Interviewer: What surface does this nanobody cover on its target, a SAM-dependent methyltransferase TRM5/TYW2-type domain-containing protein?

The target sequence is: MYKKMNNQKKTKSYKDSIKIPQNLKKELPTSFDVIGDVLLIKLKDDMINYKKEIAQALLKNHKNVKTVCLIHPVSGELRIRKIEIIGGEKVTETIHKEYGLKFLVDVKKAYFSTRLANERKKITELVKNNEIVVDMFTGVAPFPIMIAKYAKPKIIYAFDKNKNAIKYAKENIKINNVLDKIELICTDALNIPQYLKERNMKVDRVIMNLPFSILKF

The starting nanobody is: QVQLVESGGGLVQAGGSLRLSCAASGLTISYYFTGWFRQAPGKEREFVAAIAIDGITGYADSVKGRFTISRDNSKNTQYLQMNSLKPEDTAVYYCAAFPLVVHLAGSSPGYWGQGTQVTVSS

Modelled complex:
Amino acid sequence: MYKKMNNQKKTKSYKDSIKIPQNLKKELPTSFDVIGDVLLIKLKDDMINYKKEIAQALLKNHKNVKTVCLIHPVSGELRIRKIEIIGGEKVTETIHKEYGLKFLVDVKKAYFSTRLANERKKITELVKNNEIVVDMFTGVAPFPIMIAKYAKPKIIYAFDKNKNAIKYAKENIKINNVLDKIELICTDALNIPQYLKERNMKVDRVIMNLPFSILKF
Amino acid sequence: QVQLVESGGGLVQAGGSLRLSCAASGLTISYYFTGWFRQAPGKEREFVAAIAIDGITGYADSVKGRFTISRDNSKNTQYLQMNSLKPEDTAVYYCAAFPLVVHLAGSSPGYWGQGTQVTVSS
């Protein structure tokens, strides 16, 4: 009874429950990413002082979220984002579900984008039987795993230089029962052309999710 | 019939500014990894700036803090704002767009513009 009575108070938006000056409420983010049970947001500089209040409101409004993280801006090449826990549990490792698959990732240690879910499905539908596929920046292997699970590739070669990402990719291959179809290689993407040349491979399809430096093969 | 058309190049004094534009037709730039590359005489083409499909931007170290890449999706156009220009920024600047996936037997490769000359005088 008390649990249901506590749910009788509906909050339409997390913005309605935040205790901050009214003139600043319009500066609150309107969108954010949720990976598993971790919520990631960006804040303008003048909102940083309210990060804990914002995190509490987001936790209250999103009951499936256990951790709220702030994404800090970075400059330079397309880099892994710097994140800070601002509310909830002090755990950034999570499992994200997508199209019947499970992806273990620590958002502080490896790249994963929920915004590419539809692209992963579309590309999987394009893969012909017995294709050799290369994923140049595999991360925790979301593209290889979906292709291995729902298409019939010959083999997928999945590359990433980030050892932490490869560690999670190995676990994700086990979790989704696709061990026979994916070879993970921890190396710089610049080494991919030589790797393929040494094995005399004819690649049918290449997935290139960042950056331009190896488009020559 | 995909076209990327650069504009806004020209001659500028060191310390000056230019804004390059790249108008796209035959593709929707927000579905592509898009960016700018440049090639100076006698040198290899080099990366300048890019916007990933998920909106993250990146810059070469040589241009950080001076150049800003942006998109206007309603105009299907990307931009490169170049400030505090140096003579070593002199190059032909190319707009590029690359799909997330390439089918090597049957897919179109990445798309490139014809380039626009930027010359920075001392």

Designer: It covers the target's Arg205–Ile207 strand, the loops on either side, and helical residues including Leu116, Ile123 and Phe212. Numbering runs sequentially along each chain, without an antibody scheme. All structures and outcomes here are computed predictions, not laboratory measurements.

Interviewer: Each mutant builds on the best design so far, the baseline. What does Y31S do in the binder's CDR1?

Designer: Tyr31 has no consistent contact with the target. The mutant ranks better and becomes the baseline. Ser31 only grazes target Glu119, so the contacts don't explain the gain.

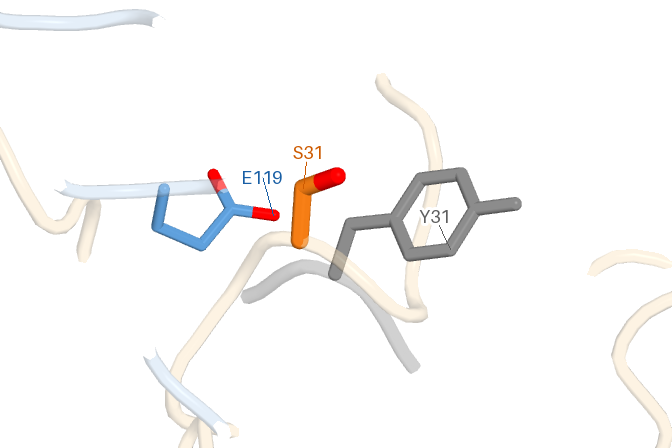
Y31S is shown near target Glu119, with the old side chain gray, the new one orange and the target blue. Only one of the repeated predictions is pictured each time, with dashes for its possible hydrogen bonds; some don't hold up in repeat predictions, and the text doesn't count them.

Interviewer: And G58A, in CDR2?

Designer: Gly58 brushes target Leu78 and Phe212. Alanine is predicted to weaken binding, so glycine stays. Ala58 rests against Phe212, but binder Pro99 loses target Met208, suggesting that the added methyl shifts the fit elsewhere.

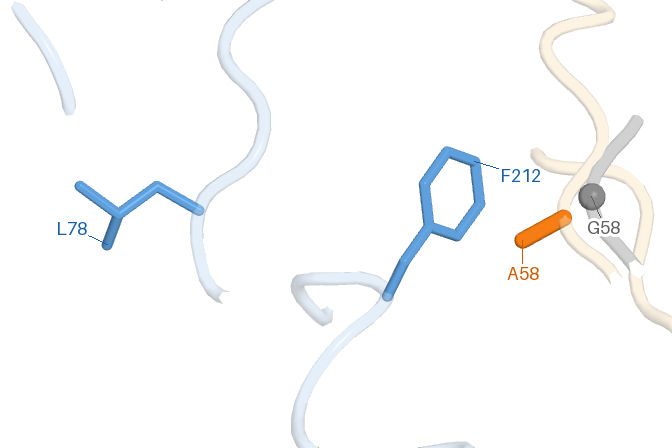
G58A is shown with target Leu78 and Phe212.

Interviewer: What happens with F98K, in CDR3?

Designer: Phe98 lies against target Leu210. Lysine is predicted to be tolerated, ranking about level, and the baseline keeps phenylalanine. Lys98 hydrogen-bonds to the backbone of target Lys216 and meets Phe217. Other binder residues gain contacts with target Asn209 and Phe217 but lose some with Phe212, Met208 and Glu119, so the changes may cancel.

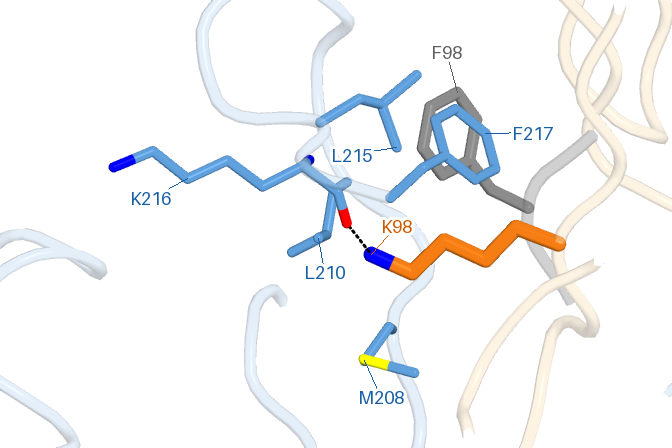
F98K appears beside target Leu210, Lys216 and Phe217.

Interviewer: What about nearby L100Y?

Designer: Leu100 nestles among target Glu119, Ile123, Phe143, Ile207 and Asn209, with a backbone-to-backbone hydrogen bond to Met208. The mutant ranks far worse and is dropped. No reliable bound arrangement emerges; perhaps tyrosine is too bulky for this pocket.

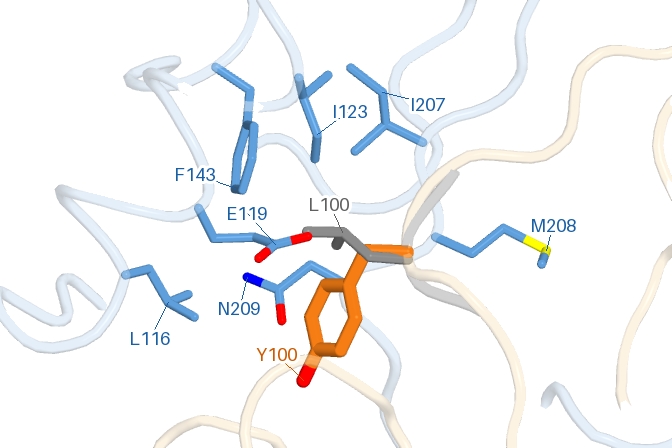
L100Y is shown among target Ile123, Phe143 and Met208.

Interviewer: How does I56F fare in CDR2?

Designer: Ile56 leans on target Arg81. Phenylalanine comes out behind in the prediction, so isoleucine remains. The ring hardly reaches Arg81, while binder Ala50 and Pro99 lose target Phe212 and Met208, respectively. The compact, branched side chain probably fits better.

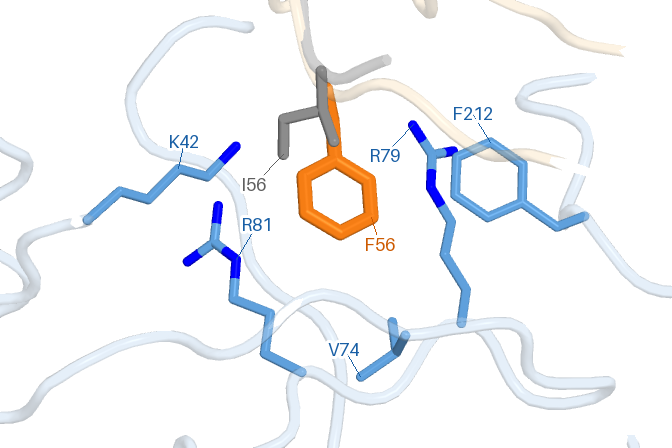
I56F appears with target Arg81 and Phe212.

Interviewer: What if D54Y, G58F, V101T and L104W come together?

Designer: In CDR2, Asp54 hydrogen-bonds to target Tyr111, Ser113 and, through its backbone, Arg115, while Gly58 skims target Leu78 and Phe212. In CDR3, Val101 contacts target Ile123 and Arg205, and Leu104 contacts target Val203 and Val206. The combination is predicted to be highly damaging and is discarded. It cannot be placed with confidence. Three enlarged side chains may crowd the interface, but no single mutation can be blamed.

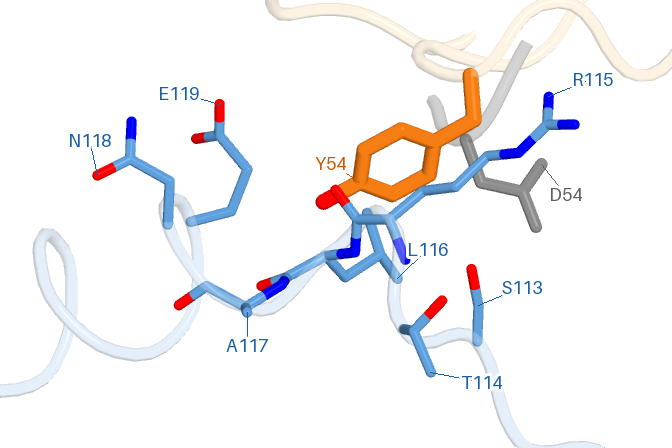
D54Y is overlaid on the baseline pose near target Ser113, Arg115 and Leu116.

Interviewer: And D54S, F98Y, P99E and L100I?

Designer: Asp54 and Leu100 have the partners just described, while Phe98 and Pro99 cover target Leu210 and Met208. This mutant comes out far behind in the prediction, leaving the baseline unchanged. Its placement is uncertain. A charge beside Met208 or a different shape in the pocket could contribute.

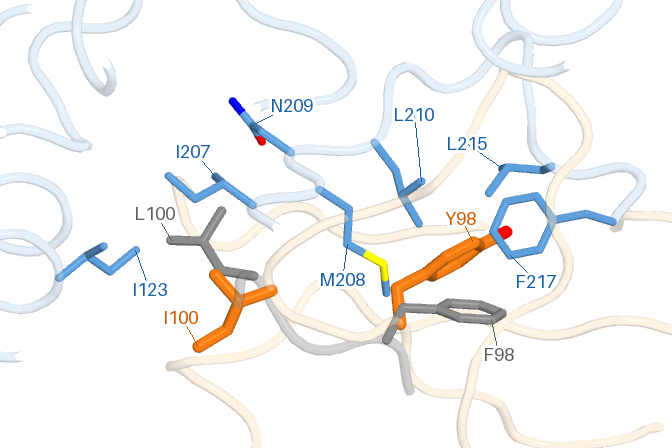
L100I and F98Y are overlaid on the baseline pose near target Ile123, Met208 and Leu210.

Interviewer: What comes of I53T, G58A, Y59W and L100V?

Designer: In CDR2, Ile53 sits against target Leu116, Gly58 lies near target Phe212, and Tyr59 just reaches target Gly76. Leu100 fills its pocket. The set is predicted to destabilize the complex greatly and is not kept. There is no dependable pose to interpret. G58A already ranks worse alone, but its share here is unknown.

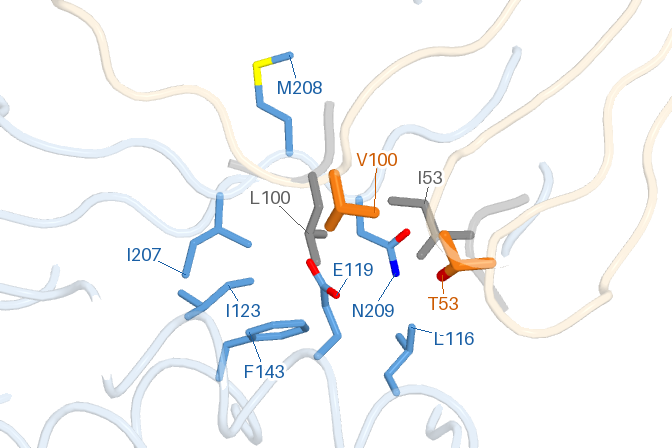
L100V and I53T are shown with target Leu116, Ile123 and Phe143.

Interviewer: What does L104M do in CDR3?

Designer: Leu104 rests on target Val203 and Val206, and its backbone hydrogen-bonds to that of Asp204. Methionine is predicted to strengthen binding and joins the baseline. It keeps those interactions and also packs against Asp204, perhaps because its flexible, unbranched chain follows the surface more closely.

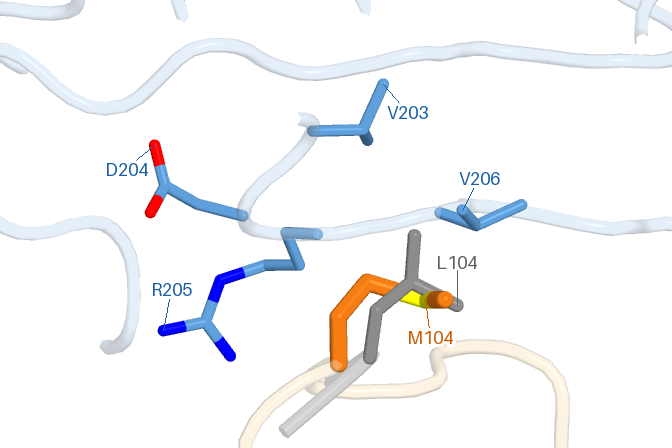
L104M appears alongside target Val203, Asp204 and Val206.

Interviewer: How about F33L, D54Y, L100G and V101M?

Designer: Phe33, in CDR1, covers target Leu210, Phe212 and Leu215. Asp54 bonds to target Tyr111, Leu100 occupies the pocket, and Val101 touches target Ile123 and Arg205. The mutant ranks far worse, so the baseline stands. No convincing complex is modelled. Glycine would leave the pocket empty, one of several possible causes.

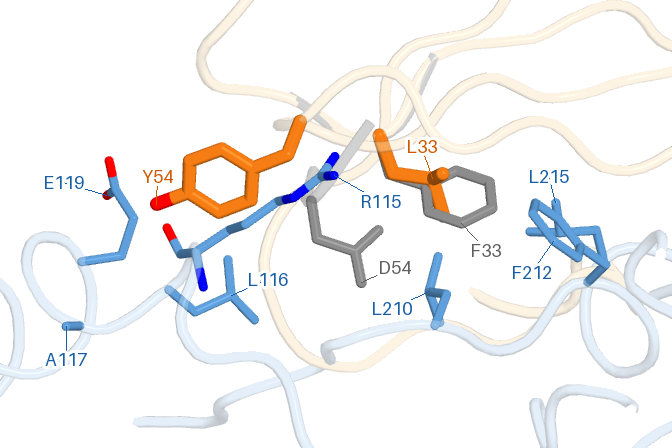
D54Y and F33L are overlaid on the baseline pose near target Leu116, Leu210 and Phe212.

Interviewer: And L100F by itself?

Designer: Leu100 still has its pocket contacts, including target Glu119. Phenylalanine is predicted to weaken binding sharply, and leucine stays. Phe100 keeps the backbone bond and most partners but loses Glu119. Elsewhere, binder Ala52 loses target Phe212, while binder Asp54 gains a hydrogen bond to target Ser113. These modest changes don't fully explain the drop, but together with L100Y it suggests that a ring fits poorly here.

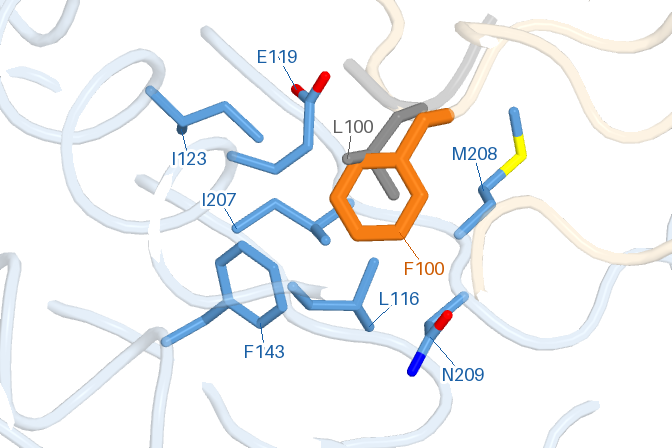
L100F is shown among target Glu119, Ile123 and Phe143.

Interviewer: What follows from I53V, V101S, H103D and P109L?

Designer: Ile53 touches target Leu116. In CDR3, Val101 and His103 both lean on target Arg205, and Pro109 grazes target Met208. The mutant comes out ahead in the prediction, and all four mutations carry forward. Ser101 keeps target Ile123 and hydrogen-bonds to Arg205, while Asp103 forms a salt bridge with target Lys128. Val53 and Leu109 keep the old contacts. Binder Ser31 gains a hydrogen bond to target Glu119, though some packing on target Ser113 and Ile207 disappears. Polar partners for the basic residues plausibly help, but no mutation is isolated.

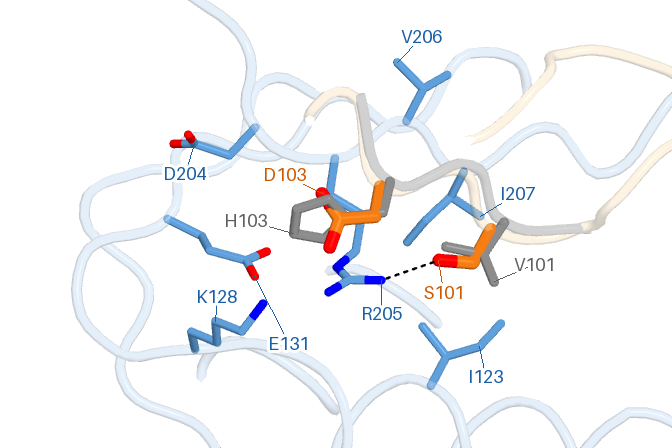
V101S and H103D appear with target Ile123, Lys128 and Arg205.

Interviewer: Where do D54T, F98L, L100V and S101A lead?

Designer: Asp54 and Ser101 hydrogen-bond to target Tyr111 and Arg205, respectively, Phe98 covers target Leu210, and Leu100 sits in the pocket. The set is predicted to be severely damaging and is dropped. Both hydrogen bonds vanish, as does binder Ser31's. Leu98 scarcely reaches Leu210, and Val100 loses target Asn209. Thr54 and Ala101 still pack against the target, but apparently cannot offset the combined losses.

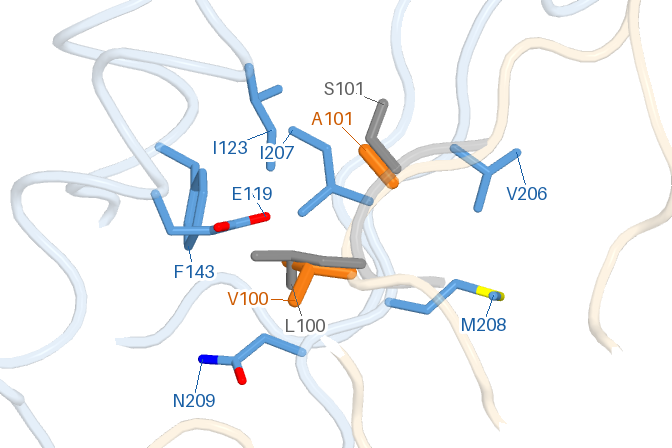
L100V and S101A are shown with target Ile123, Ile207 and Asn209.

Interviewer: What about F33W, A50Y, L100N and L109V?

Designer: Phe33 and CDR2's Ala50 share target Phe212, Leu100 holds the pocket, and Leu109 brushes target Met208. This mutant ranks far worse and is set aside. It has no trustworthy pose. Crowding around Phe212 and a polar amide in a largely hydrophobic pocket are both plausible reasons.

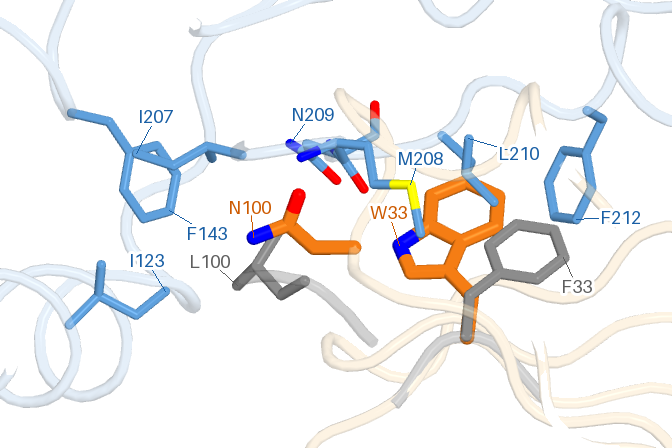
L100N and F33W are overlaid on the baseline pose near target Ile123, Phe143 and Phe212.

Interviewer: And T34M, A105K, S107G and L109P?

Designer: Thr34 in CDR1 and Ala105 and Ser107 in CDR3 make no lasting target contact, and Leu109 only skims target Met208. The combination is predicted to stabilize the complex and becomes the baseline. Met34, Lys105 and Gly107 also lack steady partners, and the restored Pro109 grazes Met208. Binder Asp54 regains packing on target Ser113, while binder Ala52 loses target Phe212. The contacts leave this gain unexplained.

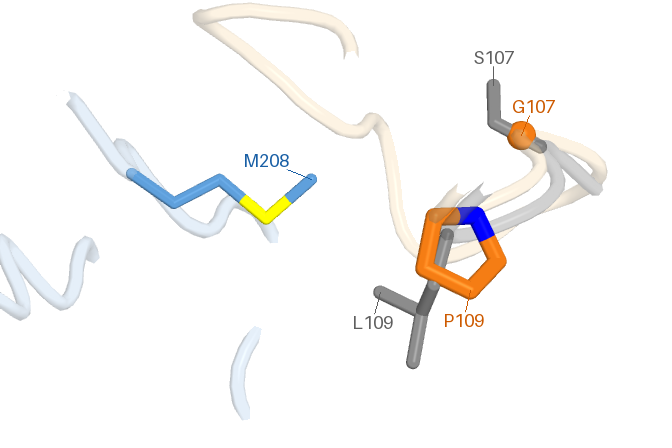
L109P and S107G are shown with target Met208.

Interviewer: Which design is best overall?

Designer: That one, which ranks far better than the start and has a confidently predicted interface. It carries Y31S, T34M, I53V, V101S, H103D, L104M, A105K and S107G.

Its sequence is: QVQLVESGGGLVQAGGSLRLSCAASGLTISSYFMGWFRQAPGKEREFVAAIAVDGITGYADSVKGRFTISRDNSKNTQYLQMNSLKPEDTAVYYCAAFPLSVDMKGGSPGYWGQGTQVTVSS

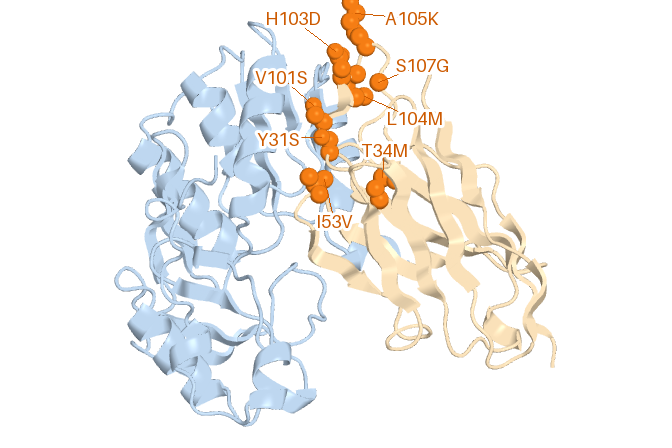
The whole final complex shows the target in pale blue and the binder in pale orange, with side chains that differ from the start as orange spheres.

Interviewer: So what does this target want from a binder?

Designer: The predictions favor a CDR3 whose backbone pairs with the target, with binder positions 100, 102 and 104 bonding to target Met208, Val206 and Asp204. They favor leucine at 100, in the pocket by target Ile123 and Phe143, and flexible methionine at 104. Small, polar Ser101 and acidic Asp103 complement target Arg205 and Lys128, though their support comes from a combined mutant.

Around that core, the favored binder keeps aromatic Phe33 and Phe98 on the hydrophobic patch around target Leu210, Asp54 bonding to target Tyr111, branched Ile56 against target Arg81, serine at 31 and glycine at 58.

The predictions argue against aromatic rings at binder position 100, phenylalanine at 56 and even alanine at 58. Every mutant that replaces Leu100 ranks far worse, although only tyrosine and phenylalanine are seen without other mutations.